The surface that this nanobody covers is built from helices and the loops around them. One side offers nonpolar patches flanked by lysine and arginine, while the other is rich in tyrosine, histidine and glutamate. It belongs to a tetrapod alpha-N-acetylneuraminyl-2,3-beta-galactosyl-1,3-N-acetylgalactosaminide 6-alpha-sialyltransferase, of which the sequence below may be one domain. All structures and binding outcomes here come from a prediction model, not from measurement.

Target sequence: FTHFSPTCPVSLSVFQPLQLDCNRCAIVSNSGQMVGQKVGNEIDQSSCIWRMNNAPTKGYEEDVGRMTMIRVVSHTSVPLLLKNPDYFFKEANTTIYVIWGPFRNMRKDGNGIVYNMLKKTVDIYPNAQIYVTTEKRMSYCDGVFKKETGKDRVQSGSYLSTGWFTFILAMDACYGIHVYGMINDTYCKTEGYRKVPYHYYEQGRDECDEYFLHEHAPYGGHRFITEKKVFAKWAKKHRIIFTHPNWTVS

Starting nanobody (VHH, 121 residues): EVQLVESGGGVVQPGGSLRLSCAASGFDFSIYAMSWVRQAPGKGPEWVSYIDWLGDDTRYADSVKGRFTISRDNSKNTLYLQMNSLRPEDTALYYCAKPRYQDRPGSFDLSSQGTLVTVSS

Predicted structure:
């Protein structure tokens, strides 16, 4: 997966495509499945560590690790990062941020609201490594969803999750992928499944209840269970393993 | 503390119009997607409309498409629902709703008193 990607996100600062060459990647879910797993040191041994949205490491290091190479961020989560910008963008600047969302908000012509927020961020934090999606990348990710599920996500009123974009990007960048804290599509139907919060870093309802609400939302929901079926399908053809919970594809 | 206060309900004849408002406080309104939800007597909640945080992605239940318009004014922390061509079946208690998780607009809690809309001749 070290091949050139024709739809790579582009840096705000230097206008170069994102180029990643990772051997063993860890993708860390935002899910409460991570609570109490104590795999932080194991995660930190990966050559590239991928995190999503505003999920913190501070205060959760024992469970989720302390290092971040890539953080994939939905446009709707950009304001959450900007509420604590020193935490995300100050200091070492080793984290690469990949921002995705509707291209109308990512335009460089002054009318891209999210692009403008990110540009201001780079002006304040000039060493921040921020990449934004392209129109081709967004179309590609929508096309993959349609190909794999037979459903047009725009017509069905659903949003692709940050996990969707993370997996597609990581499969291009990583030789092998170890996913932590992601359930499969049948987990919530298992008798006595472990009840955990939706995010490891905040209190909330049981994760399975939230996935059910989102899967059946009339509008605005993510099709998490549908996406997990596709992730399992890809794991049959790629070097992808899942732990916490541990499950395999056959 | 999160507060959502609806107003603008009332009694109106079929074919009439009303504009609902929702005043928000206790959270950063400008970064949350918002929804309108209604509950008719003896029925469960029904999702009506959705607007994203920037106001440029709006969606409607099939039962209200073409008649209702959702909007927001982030400078005033206010959500609106313009309701035109009202029908007796639109009679309900209307709530504005904030999603439980900022990055998950498809779920929400109802924590307000709502505003009553009665459509009758």
């Amino acid at each position: 997966f070290t091949h050139f990607s024709p739809t790579c996100p582009v840096s705000l600062s230097v206008f170069q495509p994102l180029q990643l060459d990772c051997n063993r990647c860890a993708i860390v879910s935002n899910s409460g499945q991570m609570v109490g797993q104590k795999v932080g040191n194991e995660i930190d041994q990966s050559s590239c560590i991928w995190r999503m949205n505003n999920a913190p490491t501070k205060g959760y290091e024992e469970d989720v690790g302390r290092m971040t190479m890539i953080r994939v961020v939905s446009h709707t989560s950009v304001p959450l990062l900007l509420k604590n910008p020193d935490y995300f963008f100050k200091e070492a600047n080793t984290t690469i941020y990949v921002i995705w969302g509707p291209f109308r908000n990512m335009r460089k012509d002054g009318n891209g609201i999210v692009y403008n927020m990110l540009k201001k961020t780079v002006d304040i934090y000039p060493n921040a490594q921020i990449y934004v999606t392209t129109e081709k990348r967004m179309s590609y990710c929508d096309g993959v969803f349609k190909k794999e599920t037979g459903k047009d996500r725009v017509q069905s009123g659903s949003y692709l999750s940050t996990g969707w974009f993370t997996f597609i990007l990581a499969m291009d960048a990583c030789y092998g992928i170890h996913v932590y804290g992601m359930i499969n599509d049948t987990y919530c139907k298992t008798e006595g499944y472990r009840k955990v919060p939706y995010h490891y870093y905040e209190q909330g309802r049981d994760e399975c209840d939230e996935y059910f609400l989102h899967e059946h939302a009339p509008y605005g929901g993510h099709r998490f269970i549908t996406e997990k079926k596709v992730f399992a399908k890809w794991a049959k053809k790629h070097r992808i393993i899942f732990t916490h919970p541990n499950w395999t594809v056959s | 503390e999160v507060q959502l206060v609806e107003s603008g309900g009332g009694v109106v004849q079929p074919g009439g119009s009303l504009r609902l408002s929702c005043a928000a406080s206790g959270f950063d309104f400008s970064i949350y997607a918002m929804s309108w939800v209604r509950q008719a007597p003896g029925k469960g909640p029904e999702w009506v409309s959705y607007i994203d945080w920037l106001g440029d992605d709006t969606r409607y239940a099939d039962s209200v498409k073409g008649r209702f318009t959702i909007s927001r004014d982030n400078s005033k922390n206010t959500l609106y629902l313009q309701m035109n061509s009202l029908r007796p079946e639109d009679t309900a208690l209307y709530y504005c709703a904030k999603p439980r998780y900022q990055d998950r607009p498809g779920s929400f809690d109802l924590s307000s008193q709502g505003t009553l809309v009665t459509v009758s001749s």

Residues are numbered sequentially along each chain, not by an antibody scheme. Each variant is made from and compared with the reference, the best design so far. Substitutions are always in the binder. Both chains start with an Arg104, so watch which is meant.

The first variant carries p.Asp52Asn, at an aspartate that forms a salt bridge with target Arg104. Predicted binding is about the same, and the starting design remains the reference. Asparagine keeps the shape but drops the charge, and it only grazes the arginine, while binder Trp53 loses contact with target Val114. This salt bridge seems to add little, perhaps because charged groups give up favorable contacts with water in order to pair.

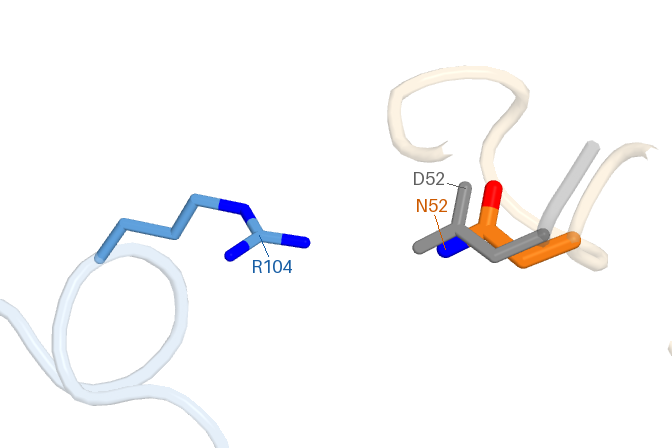
p.Asp52Asn beside target Arg104, with the old side chain in gray, the new one in orange and the target in blue. Each close-up shows one of several predicted models, with close polar atoms joined by dashes; the discussion ignores those that don't recur across predictions.

Next, p.Trp53Tyr comes with p.Gly106His. The tryptophan lies against target Thr76, Pro79, Val114 and Met117, whereas the glycine merely brushes target His214, Ala217, Tyr219 and Gly220. Predicted binding is stronger, and this variant becomes the reference. Tyr53 keeps Thr76 and Pro79 and adds a hydrogen bond to the backbone of target His75. His106 rests on Ala217 and bonds to the backbone of Tyr219. Among other shifts, binder Asp103 gains a hydrogen bond to target His199. Both new rings place a polar group against the target's main chain, which may explain the gain, though their effects cannot be separated.

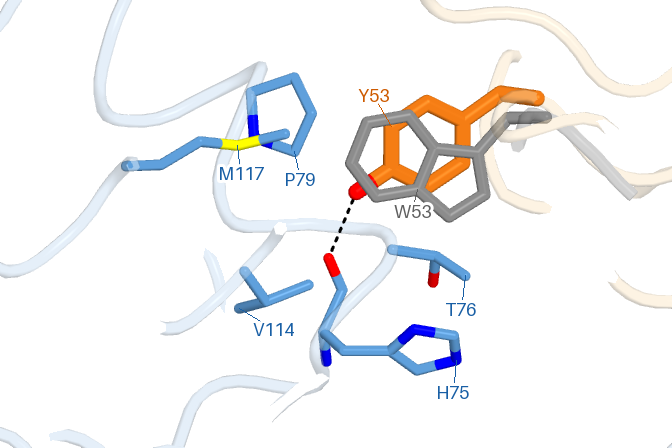
p.Trp53Tyr among target His75, Thr76, Pro79, Val114 and Met117.

The substitution p.Ile31Val removes one carbon from a side chain that touches target Pro79 and Lys83. By the model, this variant is less likely to bind, so isoleucine stays. Valine reaches Pro79 but not Lys83, and the bond from binder Asp103 to target His199 disappears. Isoleucine's extra length probably lets it span neighboring turns of the target helix.

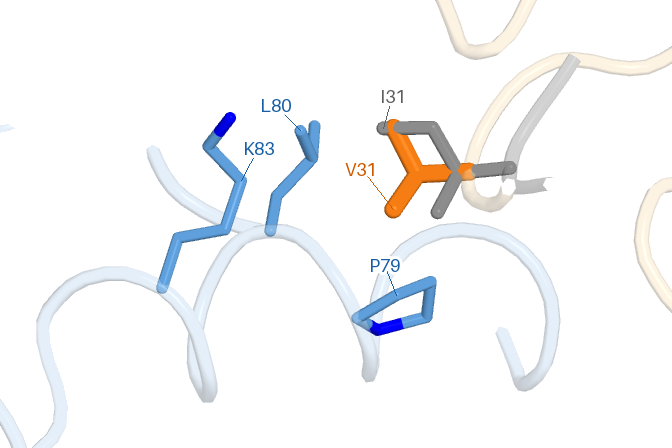
p.Ile31Val with target Pro79, Leu80 and Lys83.

Another variant combines p.Asp28Ile, p.Gln102Leu and p.Pro105Asn. In the reference, Asp28 forms a salt bridge with target Lys83, Gln102 bonds to the backbone of target Thr76 and leans on Leu80, and Pro105 skims target His214. Predicted binding is much weaker, and none of the three is kept. The model cannot place this binder reliably, so there are no new contacts to read. Losing the polar contacts could be responsible, as could loosening a loop that proline had stiffened.

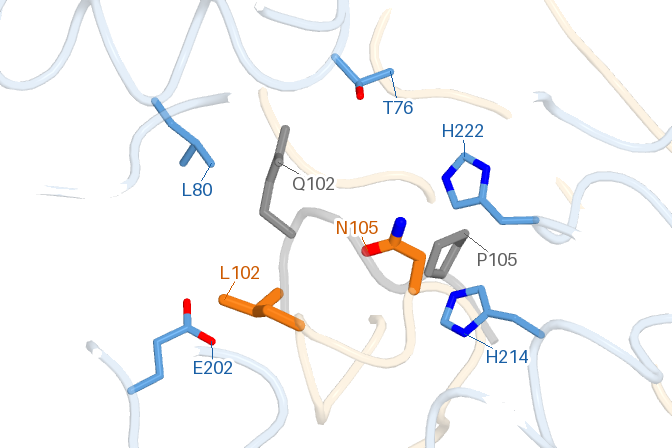
p.Gln102Leu and p.Pro105Asn, laid onto the reference pose, with target Thr76, Leu80, Glu202, His214 and His222.

The pair p.Tyr50Leu and p.Ser107Thr changes a tyrosine in marginal contact with target Tyr159 and a serine that hydrogen-bonds to target Glu210. The result is weaker predicted binding, and the reference stands. Leu50 is similarly peripheral. Thr107 sits against target His214 and no longer bonds to Glu210, and binder Asp103 again lets go of target His199. Threonine still has a hydroxyl, but its added methyl may turn that group away from the glutamate. A cost from position 50 cannot be excluded.

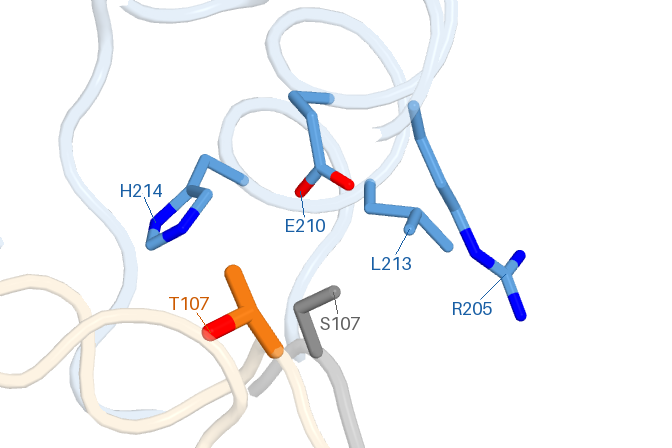
p.Ser107Thr near target Arg205, Glu210, Leu213 and His214.

Three substitutions now fall in the binder's third antigen-binding loop: p.Gln102Tyr, p.Arg104His and p.His106Asn. Gln102 contacts target Thr76 and Leu80. Binder Arg104 lies along target Tyr198, Glu210 and His214 and forms a salt bridge with Glu202, while His106 engages target Ala217 and the Tyr219 backbone. The model finds this variant less likely to bind, and it is set aside. Tyr102 preserves glutamine's contacts and adds target Ser77, and His104 hydrogen-bonds to Tyr198 and His214 but lacks the salt bridge. Asn106 retains only Ala217, and the bond from binder Asp103 to target His199 is lost. The missing interactions may outweigh the new ones, but no single substitution can be blamed.

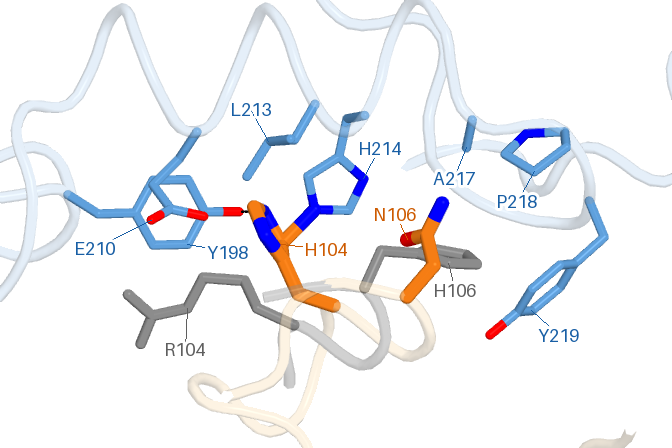
p.Arg104His and p.His106Asn with target Tyr198, Glu210, His214, Ala217 and Tyr219.

The next variant brings together p.Ala33Gly, p.Leu54Ile and p.Arg104Ser. Ala33 has no consistent contact with the target, Leu54 touches target Ile113, and binder Arg104 has the packing and salt bridge just described. Predicted binding is stronger, so all three pass into the new reference. Gly33 stays out of contact and Ile54 still meets Ile113. Ser104 hydrogen-bonds to target Tyr198 and His214, and binder Tyr101 now settles against target Tyr198, Glu202 and Glu210. Removing the long arginine may make room for that tyrosine, although the other two substitutions could contribute.

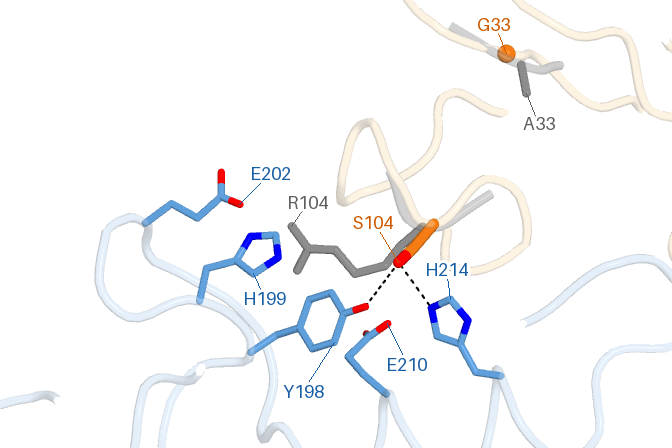
p.Arg104Ser and p.Ala33Gly with target Tyr198, His199, Glu202, Glu210 and His214.

With p.Ser104Ile, a branched hydrocarbon replaces the serine that bonds to target Tyr198 and His214. Predicted binding hardly changes, and the reference keeps serine. Isoleucine fits against target Tyr198, Glu210, His214 and Phe224, and its backbone bonds to His214. Neighboring binder Asp103 picks up contacts with target Tyr198 and His222. The added packing may roughly repay the loss of the hydroxyl.

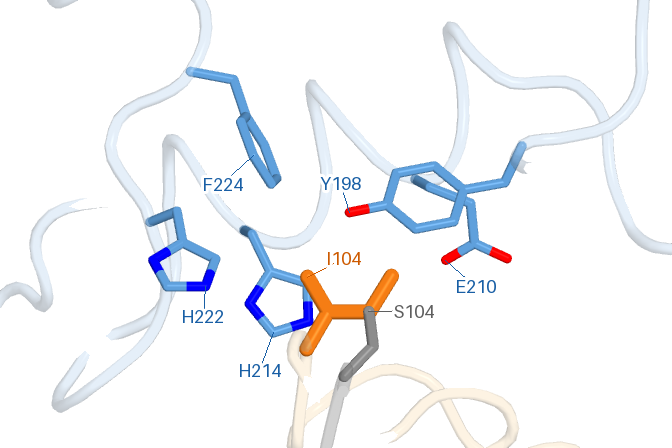
p.Ser104Ile among target Tyr198, Glu210, His214, His222 and Phe224.

The substitution p.Ser35Gly alters a serine that makes no lasting contact with the target. By the model, the variant is about as likely to bind as the reference, and it is not carried forward. Glycine makes no lasting contact either, which presumably explains the indifference.

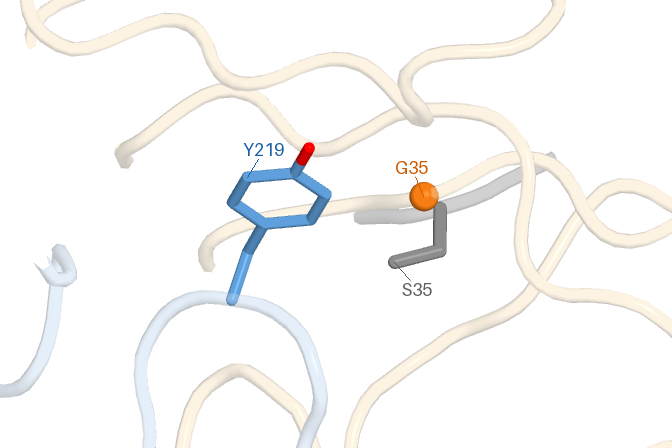
p.Ser35Gly, shown with target Tyr219.

Then come p.Arg59Glu and p.Tyr101Phe. Arg59 rests on target Tyr219. Tyr101 touches target Tyr198, Glu202, Gly204 and Glu210 and hydrogen-bonds to the backbone of Arg205. Together they weaken predicted binding, and both are dropped. Glu59 still meets Tyr219, and Phe101 keeps much of the ring packing but has no hydroxyl for the backbone bond. Binder Asp57 also trades its hydrogen bond to target Tyr159 for a salt bridge with target Arg104. Either the missing hydroxyl or a rearrangement around the reversed charge could account for the result.

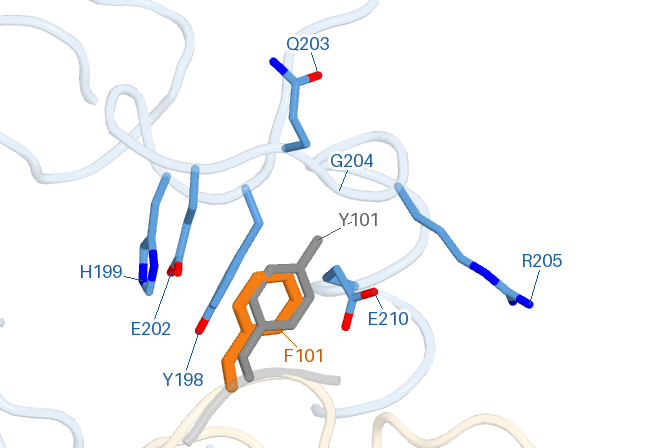
p.Tyr101Phe with target Tyr198, His199, Glu202, Gly204, Arg205 and Glu210.

In p.Ser104Leu, the serine bonded to target Tyr198 and His214 again gives way to a hydrocarbon. This variant is more likely to bind, by the model, and becomes the reference. Leucine nestles against target Tyr198, Glu210, His214 and Phe224. The loop adjusts around it: binder Asp103 gains a hydrogen bond to Tyr198, while binder Tyr101 and Gln102 lose their bonds to the target backbone and touch target His199 and Thr76, respectively. Isoleucine reaches the same target residues, so the contacts alone do not explain the difference. Leucine branches farther from the backbone, which may let it fill this aromatic site with less strain.

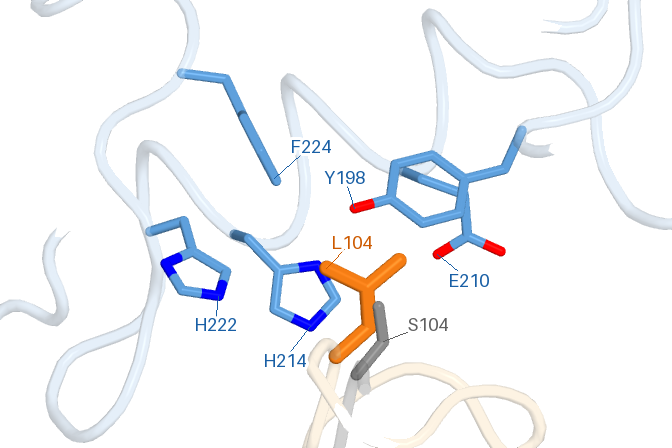
p.Ser104Leu among target Tyr198, Glu210, His214, His222 and Phe224.

The following variant pairs p.Tyr101Thr with p.Asp103Met. Tyr101 now lies against target Tyr198, His199 and Glu202. Asp103 touches target Tyr198 and His222, bonding to the first through its side chain and to the second through its backbone. Predicted binding is far weaker, and the reference is unchanged. No dependable binding arrangement emerges. Threonine lacks the broad ring and methionine lacks the carboxylate, so the pair plausibly undoes the fit around Tyr198, though their shares are unknown.

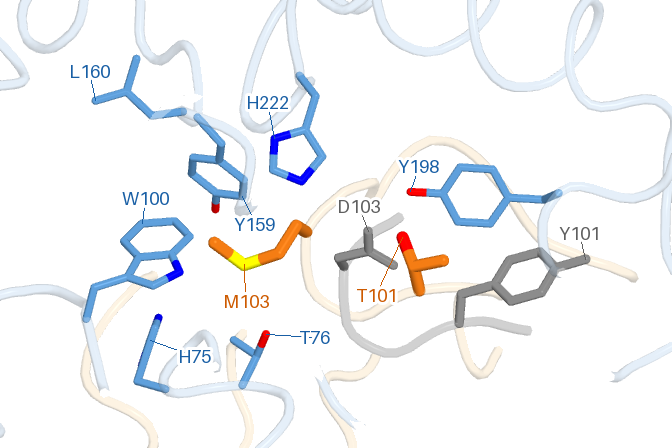
p.Asp103Met and p.Tyr101Thr, laid onto the reference pose, with target residues including His75, Thr76, Tyr159, Tyr198 and His222.

Aromatic rings enter with p.Asp56Tyr, p.Arg100Trp and p.Leu104Tyr. Asp56 forms a salt bridge with target Arg104. Arg100 forms one with target Glu210 while lying against the like-charged target Arg205, and Leu104 touches target Tyr198, Glu210, His214 and Phe224. The model rates this variant much less likely to bind, and it is discarded. Tyr56 contacts target Arg104, Ile113 and the Asn111 backbone, and Trp100 scarcely reaches Arg205, so both salt bridges are gone. Tyr104 keeps His214 but leaves Tyr198 and Phe224 for target Leu213 and Gly221. Lost charge pairing and a ring too large for leucine's site are both reasonable explanations.

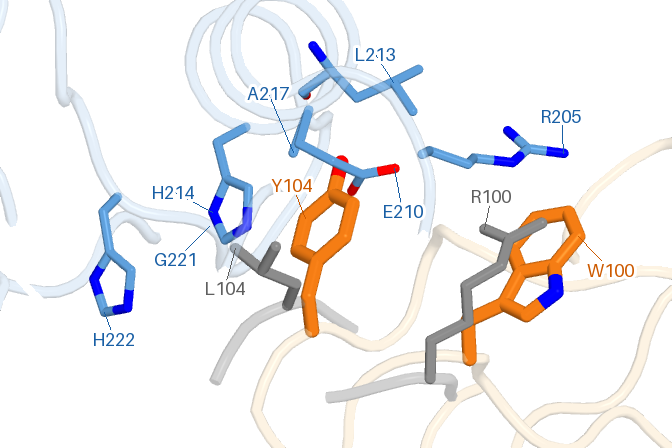
p.Leu104Tyr and p.Arg100Trp with target Arg205, Glu210, Leu213, His214 and Gly221.

The substitution p.His106Pro replaces a histidine that touches target Leu213, His214 and Ala217. Its backbone bonds to His214, and its side chain to the backbone of target Tyr219. Predicted binding becomes much weaker, so histidine stays. Proline makes only glancing contact with Leu213. Although binder Pro105 moves against Leu213 and His214, binder Leu104 loses target Phe224 and binder Ser107 loses target Glu210. Proline has neither a backbone NH nor a polar side chain, and its rigid ring probably reshapes the loop, spreading the damage to its neighbors.

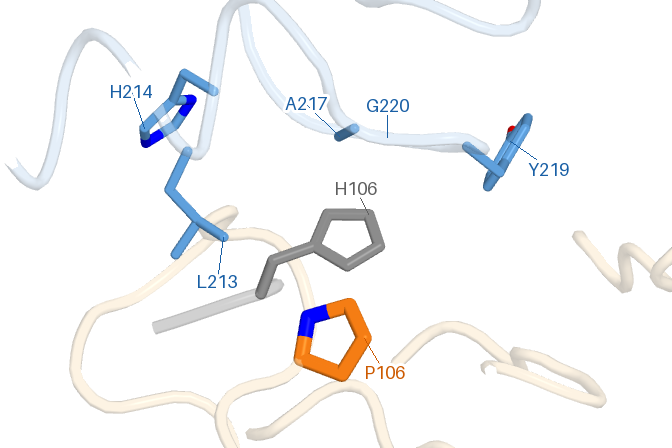
p.His106Pro beside target Leu213, His214, Ala217, Tyr219 and Gly220.

Another pair, p.Asp57Gln and p.Ser107Asn, changes residues that hydrogen-bond to target Tyr159 and Glu210, respectively. Predicted binding is weaker, and neither is adopted. Gln57 bonds to target Arg104 instead, and Asn107 finds no stable partner. Both replacements are polar, so the result suggests that length, charge and geometry matter beyond the mere ability to form a hydrogen bond.

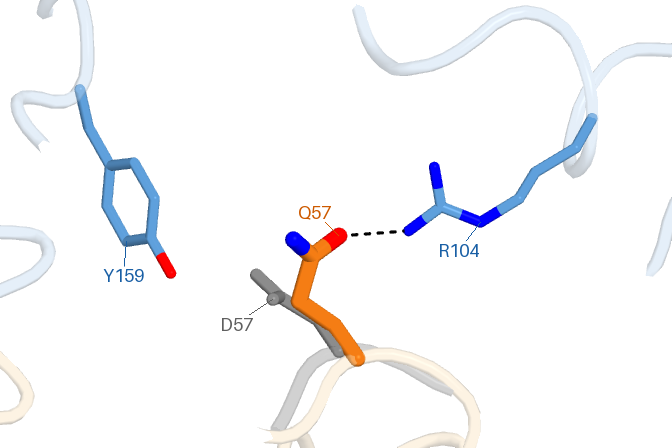
p.Asp57Gln with target Arg104 and Tyr159.

The best design overall is the reference established by p.Ser104Leu. Relative to the start it carries p.Ala33Gly, p.Trp53Tyr, p.Leu54Ile, p.Arg104Leu and p.Gly106His. Its predicted binding is much stronger than that of the starting design, and the model is confident of its interface.

Final sequence: EVQLVESGGGVVQPGGSLRLSCAASGFDFSIYGMSWVRQAPGKGPEWVSYIDYIGDDTRYADSVKGRFTISRDNSKNTLYLQMNSLRPEDTALYYCAKPRYQDLPHSFDLSSQGTLVTVSS

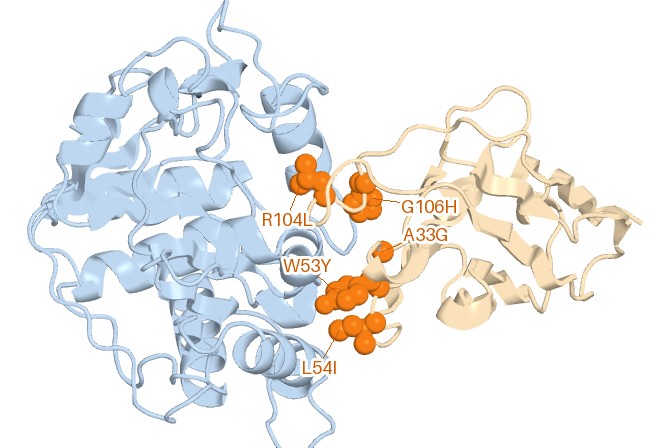
The whole final complex, with the target in pale blue, the binder in pale orange and the side chains that differ from the start as orange spheres.

Against this target, the predictions favor a binder whose loop from position 100 to 107 fits closely around target Tyr198, Glu210 and His214. The clearest evidence comes from single substitutions: leucine is preferred to serine at 104, where isoleucine brings no gain, histidine is strongly preferred to proline at 106, and outside that loop isoleucine is preferred to valine at 31. Combined substitutions suggest, less firmly, keeping tyrosine at 101 and aspartate at 103 against target Tyr198, with arginine at 100 and a small serine at 107 facing target Glu210.

Elsewhere, the favored design sets Tyr53 against target Pro79 and the His75 backbone, Ile54 on target Ile113, and Gln102 on target Thr76 and Leu80. Its aspartates at 28, 56 and 57 meet target Lys83, Arg104 and Tyr159, respectively, though none of these positions is tested alone. Binder positions 35 and 52 tolerate the substitutions tried. The predictions argue against proline at 106, against shortening the side chain at 31, and against exchanging several fitted polar or charged residues for nonpolar or bulky ones at once.